Scientist: The target is a LytTR family transcriptional regulator from Eubacteriales, and the sequence may be just one domain of it. The binder is an antibody Fv, numbered sequentially along each chain.
Target: MQVEVKIDENVKDPKIIIVADKMTDEIGALVQSLSASYPKVIAGFSGDEVRLLEESEIVRIYAANQKVYAQTAKREYILRPRLYELEERLNKRLFVRISNSEIINLKKIVRLDLSMSGTICVELNNHTTAYVSRRYVTKIKQALGI
Starting Fv, VH and VL: VH: QVQLQQPGTDLVKPGASVKLSCKASGYGIKFLTMHWVKQRPGQGLEWIGNIFLVLGDTNQNEKFKNKATLTVDKSSSTAYMHLSSLTSEDSAVYYCAIRSGKLEYWGQGTTLTVSS VL: DIVMTQSQKFMSTSVGDRVSVTCKASQNVNKYVAWYQQKPGQSPKALIYSASNRYSGVPDRFTGSGSGTDFTLTISDVQSEDLTEYFCEQYYDEPYTFGGGTKLEIK

This is the structural model for those sequences.
């Protein structure tokens, strides 16, 4: 793999561009390693695209069909870390696990409904609804200070 | 039943600052997001931003990021909007509203007049 | 920013008529459109959410329809108290934005 650095006085923020004929496990591992060096970002995969997602743009993360997904305001990406690894890595002031299969961003909550016995219904700013499983109700209440 | 109480009027001088209040009452109000909306005479409604009352987290219209600061007193469920460097363009009615897909409540609005 | 356009600023109607107020979004906002009524000197009153759902207490004569970019508020059997101003709002993406308003007047 060749590495080239181009200095352009008109560039406001540095960027990394990986040019290849196809996505490979080696390229995925490289992106994951870059993501680990910048802990506020997580590599997200969508078909042919790879993006470094900032924590602030992630609305929720969930596991389904042996894959882990991140939802942003308008799009969904596959993440390579497992849910428990993301729970340990993500900023705990921003993210809370709400079930065996789901983590949400506390900054993206627009409404809570506590009227249901044994659960909490959470509305997120991307118009999705999440349900806190019974085992996690105490955990989210502590995270919200309620 | 949700109720939103706003002062009716406020008169301020150009260059000053003002802090507009919205007192929310009702069961579960702190678990809702409050929005602030501006309406100038003869102009439509402008969304200023919102605040999630239990956490104090805000999202703001970029147009107002240097004009308005949204805060909340979590214990009383009283939200505040601080407006700075007031000009005649800031003369408007300012509403607070609790909005979701199923719930909508509006305050009566505070009429702010910026006059020398 | 998503622009919400209400092309007719004024519409003339009579009590008992059927009138439709239109609103066009500059991009796809799915179903995340609300409709408001505002009488002079009063705060807005929410009529419709999610393009077609009436809020509790809103008369059946108010009907919302549309999705994507084109939205309509229809008032059947117009009453005298309906002769006021109506706004659409998209809440699909921030900043949330409102239409410029349509005022219904007596013919």
């Amino acid at each position: 793999m060749q590495v080239e650095v181009k200095i352009d006085e008109n560039v406001k923020d540095p960027k990394i561009i990986i040019v290849a004929d196809k996505m490979t496990d080696e390229i995925g591992a490289l992106v994951q390693s870059l993501s680990a060096s910048y802990p506020k970002v997580i590599a997200g995969f969508s078909g042919d695209e790879v993006r470094l997602l900032e924590e602030s743009e992630i609305v929720r993360i969930y596991a389904a069909n042996q894959k882990v997904y991140a939802q942003t305001a308008k799009r969904e990406y596959i993440l390579r870390p497992r849910l428990y690894e993301l729970e340990e890595r993500l900023n705990k002031r921003l993210f809370v696990r709400i079930s065996n299969s789901e983590i949400i961003n506390l900054k993206k909550i627009v409404r809570l409904d506590l009227s249901m016995s044994g659960t909490i219904c959470v509305e997120l700013n991307n118009h999705t609804t999440a349900y806190v499983s019974r085992r996690y109700v105490t955990k989210i209440k502590q995270a919200l200070g309620i | 039943q949700v109720q939103l109480q706003q002062p009716g009027t406020d008169l301020v001088k150009p260059g000053a600052s003002v802090k507009l209040s919205c007192k929310a009452s009702g069961y579960g109000i702190k678990f809702l997001t409050m929005h602030w909306v501006k309406q100038r005479p003869g102009q439509g409604l402008e969304w200023i931003g919102n605040i999630f009352l239990v956490l104090g987290d805000t999202n703001q219209n970029e147009k107002f990021k240097n004009k308005a600061t949204l805060t909340v007193d979590k214990s009383s469920s009283t939200a505040y909007m601080h407006l700075s460097s007031l000009t005649s363009e800031d003369s408007a009615v300012y509403y607070c509203a609790i909005r979701s897909g199923k719930l909508e409540y509006w305050g009566q609005g505070t009429t702010l007049t910026v006059s020398s | 920013d998503i622009v919400m356009t209400q092309s007719q600023k004024f519409m003339s109607t009579s009590v008992g008529d059927r009138v439709s107020v239109t609103c066009k979004a500059s991009q796809n906002v799915n179903k995340y459109v609300a409709w408001y009524q505002q009488k002079p000197g009063q705060s807005p009153k929410a009529l419709i959410y999610s393009a077609s759902n009436r809020y509790s207490g809103v008369p059946d004569r108010f009907t919302g329809s549309g999705s994507g970019t084109d939205f309509t508020l229809t008032i059947s059997d117009v009453q005298s108290e309906d002769l006021t101003e109506y706004f659409c709002e998209q809440y699909y993406d921030e900043p949330y934005t409102f239409g410029g308003g349509t005022k219904l007047e007596i013919k």
Where on the target is the Fv modelled to sit?

Colleague: On a greasy patch with charged edges. The target's I109, V110, L112, L114, L144 and I146 supply the hydrophobic surface, with K107, R111, K74 and H127 around it. VH covers most of the patch, while VL sits over H127 and K74. Everything here is computed, not measured: the poses are predicted, and the effect of each change is inferred from how well the modelled interface holds up.

Scientist: The starting Fv is the current lead, then. Is the VH F31I + VH L32Y + VL Y92T mutant predicted to bind the target weaker than that, or stronger?

Colleague: Weaker, most likely, and by a wide predicted margin, so the lead stays. In the lead, VH F31 lies against the target's L112, L114 and I146 and pairs backbone to backbone with L112. VH L32 rests on R111, and VL Y92 makes a backbone hydrogen bond to H127. The mutant has no reliable predicted pose, so its new contacts can't be read. Isoleucine lacks phenylalanine's broad ring, which may leave the greasy patch less well covered, but three mutations changed together and none can be singled out.

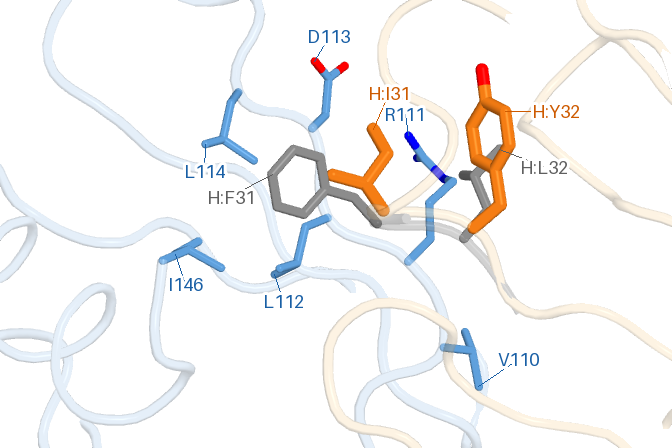
VH F31I and L32Y near target residues V110, R111, L112, D113, L114 and I146, with the old side chains in gray, the new ones in orange and the target in blue. The close-ups each come from a single predicted structure, whose polar contacts are dashed; only those that persist from model to model count as bonds in the text.

Scientist: A basic question: what is VH F52H + VH D57S + VL Y91S predicted to do to affinity for the target?

Colleague: It is predicted to reduce it, by a lot, and the lead is unchanged. VH F52 sits among the target's I109, V110 and L112, VH D57 forms a salt bridge with K107, and VL Y91 covers H127 while its backbone hydrogen-bonds to the same residue. The model can't place the mutant dependably. Histidine is smaller and more polar than phenylalanine, so it is probably a poorer match for that hydrophobic trio. How much each mutation contributes is unknown.

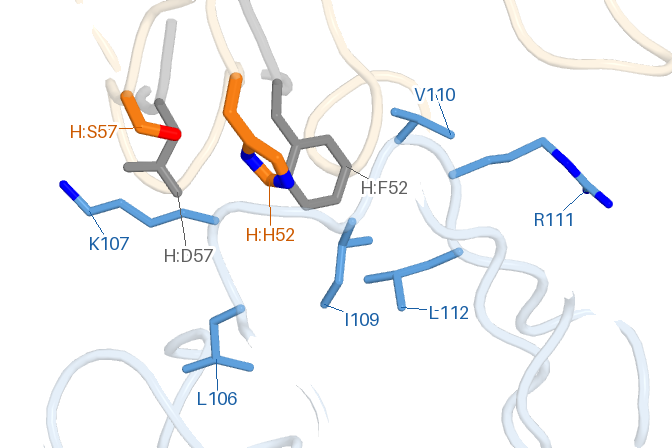
VH F52H and D57S near target residues L106, K107, I109, V110, R111 and L112.

Scientist: Would VH S100Q + VL Y32T be expected to hurt how this binder sticks to the target?

Colleague: Yes, it's predicted to hurt badly, and the lead holds. VH S100 only grazes the target's R111, whereas VL Y32 lies against H127. Threonine gives up tyrosine's large ring, a plausible loss beside that histidine. With no trustworthy pose for the mutant, though, glutamine's share of the damage can't be ruled out.

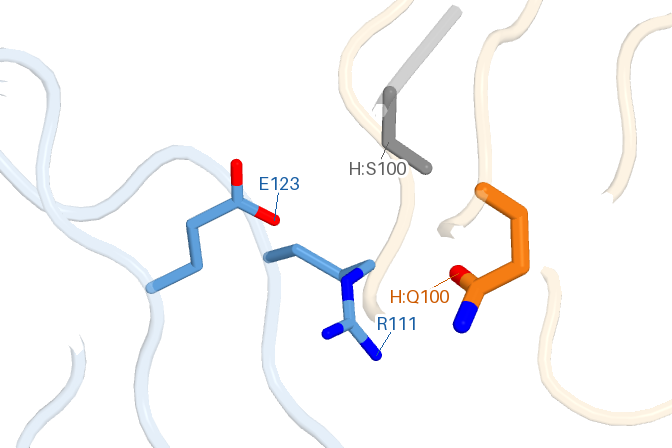
VH S100Q near target residues R111 and E123.

Scientist: Next in the panel is VH S100T alone. Is it predicted to make the binder stick better to the target?

Colleague: No, binding is predicted to stay roughly where it was, so the mutation isn't carried forward. Threonine has the same slight contact with the target's R111 that serine has. It is a small change, one extra methyl group at the edge of the interface, which probably explains why so little happens.

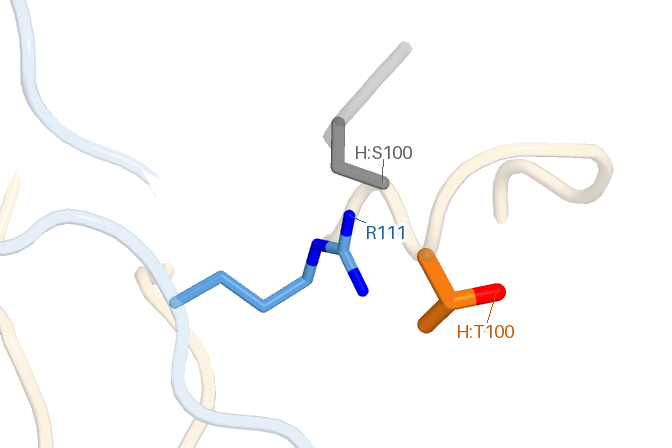
VH S100T near target residue R111.

Scientist: In terms of predicted binding, is the VH F52V + VL Y32H mutant an improvement or a regression over the current lead?

Colleague: A regression, and a large one by prediction. The lead stays put. VH F52 loses its ring to the much smaller valine, which likely covers less of the target's I109, V110 and L112. VL Y32 is exchanged for histidine, a smaller ring, facing the target's H127. The pose is again too uncertain to show what either new residue touches, or which one matters more.

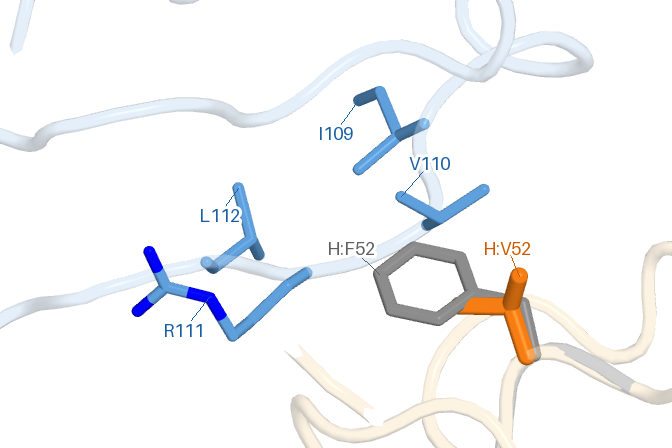
VH F52V near target residues I109, V110, R111 and L112.

Scientist: Is the VL Y32R + VL Y92G mutant predicted to bind weaker or stronger than the lead?

Colleague: Weaker by a large margin, according to the prediction, so the lead remains. Arginine replaces the tyrosine ring over the target's H127 with a flexible, charged chain, which is probably a poor substitute. VL Y92 holds H127 through its backbone, something glycine could do in principle, but no firm pose shows whether it does. The two effects can't be separated.

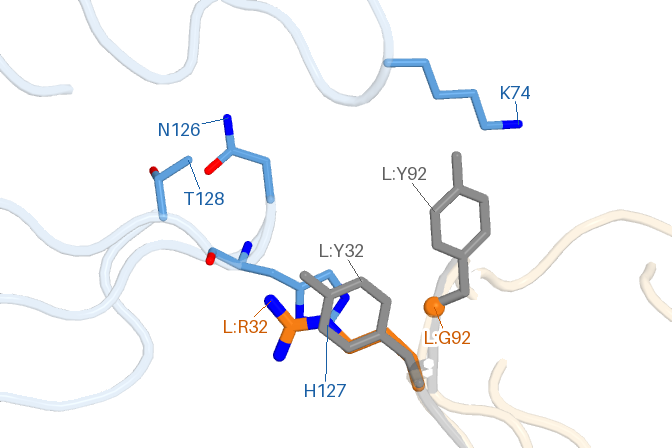
VL Y32R and Y92G near target residues K74, N126, H127 and T128.

Scientist: What is VH I29V predicted to do to affinity?

Colleague: It is predicted to raise it, and this mutant becomes the current lead. The contacts don't say why: neither isoleucine nor valine at VH 29 has a lasting contact with the target. Any benefit would have to be indirect.

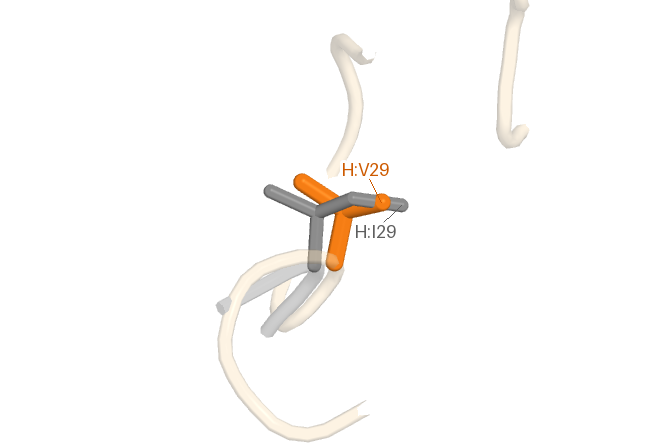
VH I29V, with no target residue close enough to be drawn.

Scientist: With I29V in place, would VH L55F be expected to hurt binding?

Colleague: Yes, severely, according to the prediction, so L55F is dropped. VH L55 nestles against the target's L144. Phenylalanine is just as greasy but bulkier, so the likely trouble is room rather than polarity. The model finds no dependable pose for it, and here a single mutation accounts for the whole predicted drop.

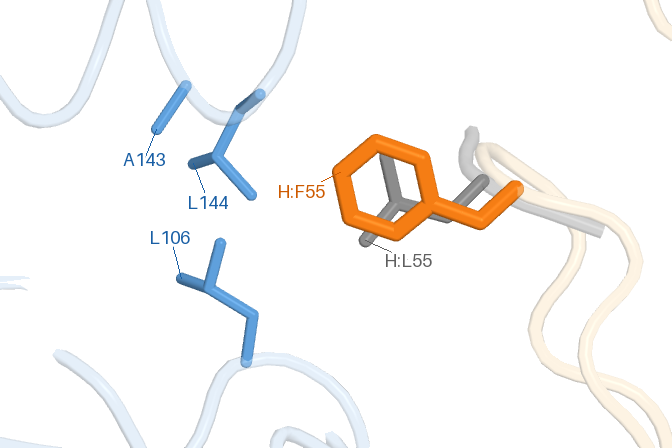
VH L55F near target residues L106, A143 and L144.

Scientist: Is VH K30Q + VH V54L + VH S100H predicted to make the binder stick better to the target?

Colleague: Yes, binding is predicted to improve, and all three mutations join the lead. The visible gain is at VH 54: valine only brushes the target's I146, while leucine settles against both L144 and I146. Its longer greasy side chain probably suits that surface. VH 30 has no steady contact before or after, and histidine at VH 100 loses serine's faint touch on R111. V54L is the natural suspect, but it isn't tested alone.

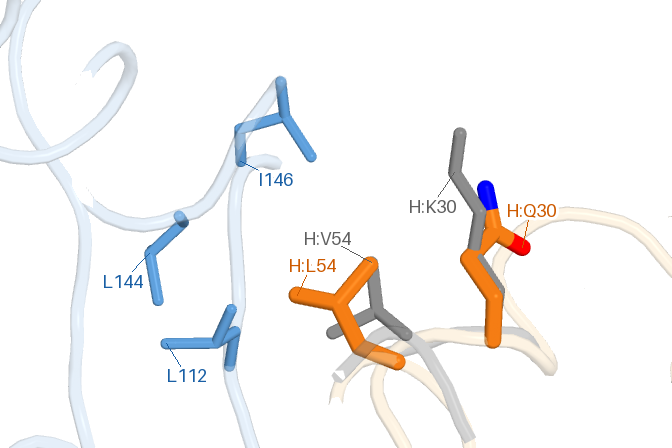
VH V54L and K30Q near target residues L112, L144 and I146.

Scientist: Is VH L32N a predicted improvement or a regression over this new lead?

Colleague: An improvement, by prediction, and it is carried forward. VH L32 rests on the target's R111 but offers that charged residue nothing polar. Asparagine keeps the contact and adds a hydrogen bond with R111. A polar side chain beside an arginine is a sensible match, and as the only mutation here, it accounts for the predicted gain.

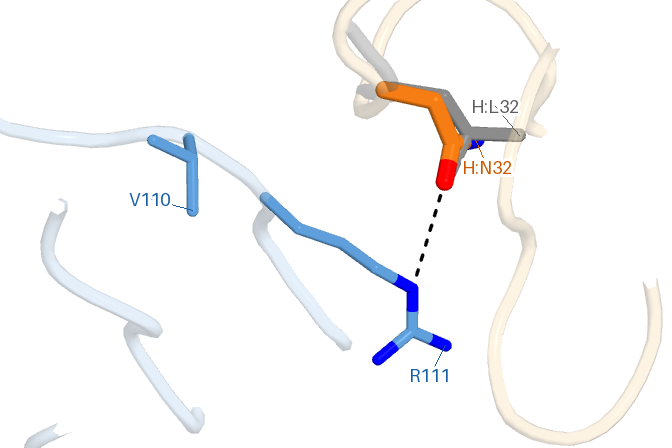
VH L32N near target residues V110 and R111.

Scientist: Is the VH L55M + VL Y91N mutant predicted to bind weaker than the lead, or stronger?

Colleague: Weaker, most likely, though the predicted drop is not among the largest. The lead stays as it is. Methionine at VH 55 still lies against the target's L144. Asparagine at VL 91 keeps the backbone hydrogen bond to H127 but loses tyrosine's cover over that residue. The missing ring is a reasonable explanation, though methionine may also cost something.

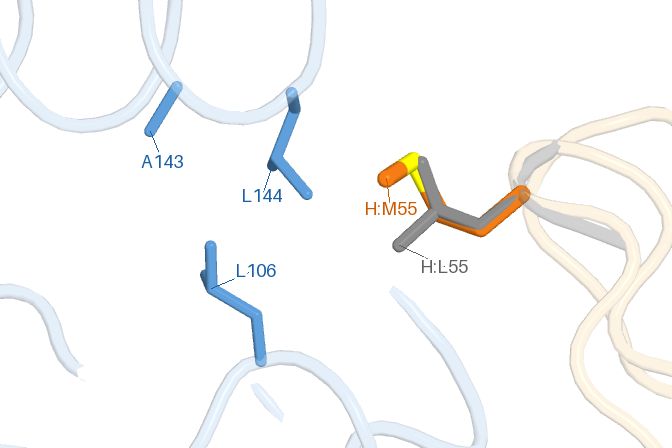
VH L55M near target residues L106, A143 and L144.

Scientist: And what is VH L55Y predicted to do to affinity?

Colleague: It is predicted to reduce it sharply, so leucine stays. Tyrosine still rests against the target's L144, so the listed contact doesn't explain the loss. Its larger size may strain a spot that leucine fits, which would agree with the result for L55F.

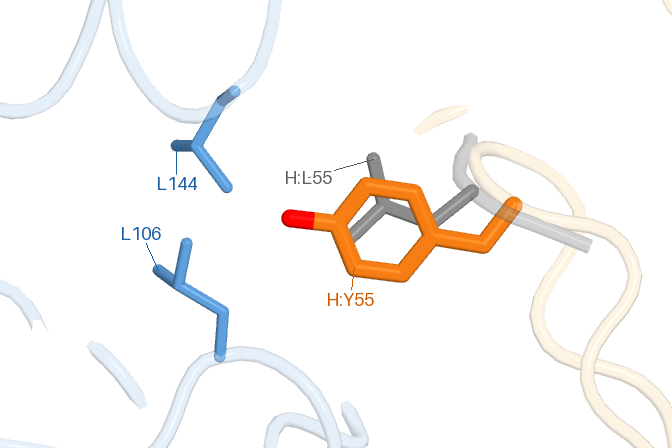
VH L55Y near target residues L106 and L144.

Scientist: Would VH F31A + VH G101A be expected to hurt how the binder sticks?

Colleague: Yes, a large loss is predicted, and the lead is kept. Alanine at VH 31 retains the backbone pairing with the target's L112 and still touches that residue, but no longer reaches L114 or I146. It is probably too small to cover them. VH G101 gives up a faint contact with R111, while VH H100 now leans on that arginine, evidently without making up the difference. G101A may contribute too.

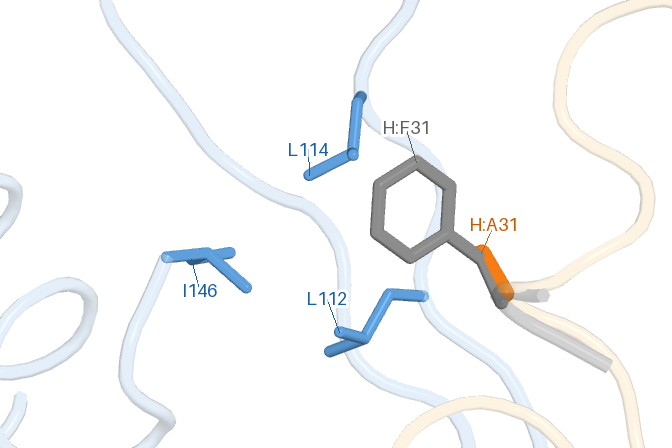
VH F31A near target residues L112, L114 and I146.

Scientist: Is VH D57S + VL E94T predicted to make the binder stick better?

Colleague: Yes, the prediction is better binding, and the mutant becomes the lead. That is surprising from the contacts, because serine loses the salt bridge between VH D57 and the target's K107 and keeps only a slight touch. VL 94 has no steady contact either way. The contacts don't explain the gain, and the two mutations aren't separated.

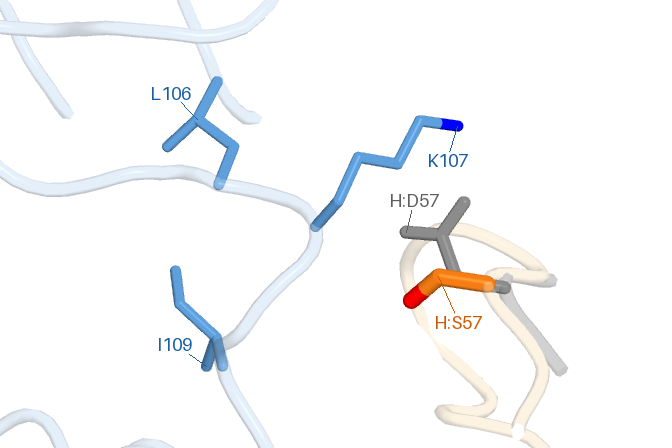
VH D57S near target residues L106, K107 and I109.

Scientist: So where does the design end up?

Colleague: That mutant is the overall best, predicted to bind far more strongly than the starting Fv. It carries I29V, K30Q, L32N, V54L, D57S and S100H in VH, and E94T in VL.
Final Fv, VH and VL: VH: QVQLQQPGTDLVKPGASVKLSCKASGYGVQFNTMHWVKQRPGQGLEWIGNIFLLLGSTNQNEKFKNKATLTVDKSSSTAYMHLSSLTSEDSAVYYCAIRHGKLEYWGQGTTLTVSS VL: DIVMTQSQKFMSTSVGDRVSVTCKASQNVNKYVAWYQQKPGQSPKALIYSASNRYSGVPDRFTGSGSGTDFTLTISDVQSEDLTEYFCEQYYDTPYTFGGGTKLEIK

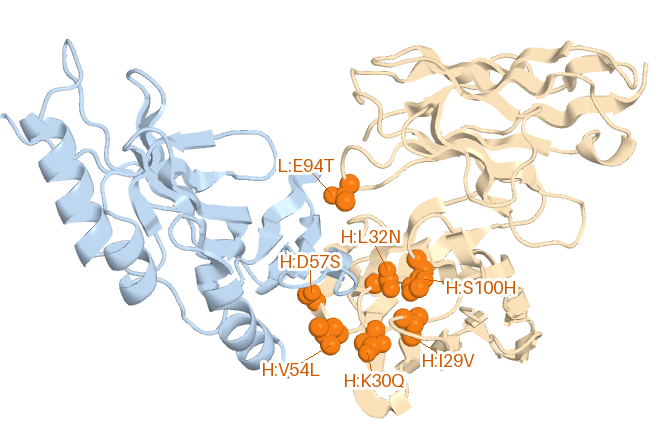
The whole final complex, with the target in pale blue, the binder in pale orange and the side chains that differ from the start as orange spheres.

Scientist: What does this target want from a binder, then?

Colleague: The predictions favor a greasy VH core with polar contacts around it. At VH 31 and 52 they favor phenylalanine, against the target's L112, L114 and I146 and against I109, V110 and L112. Every smaller replacement there falls in a mutant with a large predicted loss, though always alongside other mutations.

VH 55 favors leucine against L144. The larger rings of phenylalanine and tyrosine are each predicted to cost a lot on their own, and methionine appears only in a weaker-scoring pair. Leucine at VH 54 looks useful across L144 and I146, though its predicted gain is shared with two other mutations.

Beside R111, asparagine at VH 32 is the clearest polar gain. VH T33 hydrogen-bonds to V110 through both backbone and side chain, and is never varied.

On VL, the predictions favor keeping tyrosine at 32 and 91 over H127. Their replacements all sit in mutants predicted to be worse, but never alone. The backbones of VL Y91 and Y92 also hold H127, and VL D93 forms an untested salt bridge with K74.

The salt bridge from VH D57 to K107 looks dispensable, at least when VL E94T comes with its loss. VH 100 tolerates threonine, and histidine is in the final design. Above all, the predictions advise against shrinking the VH phenylalanines or crowding VH 55.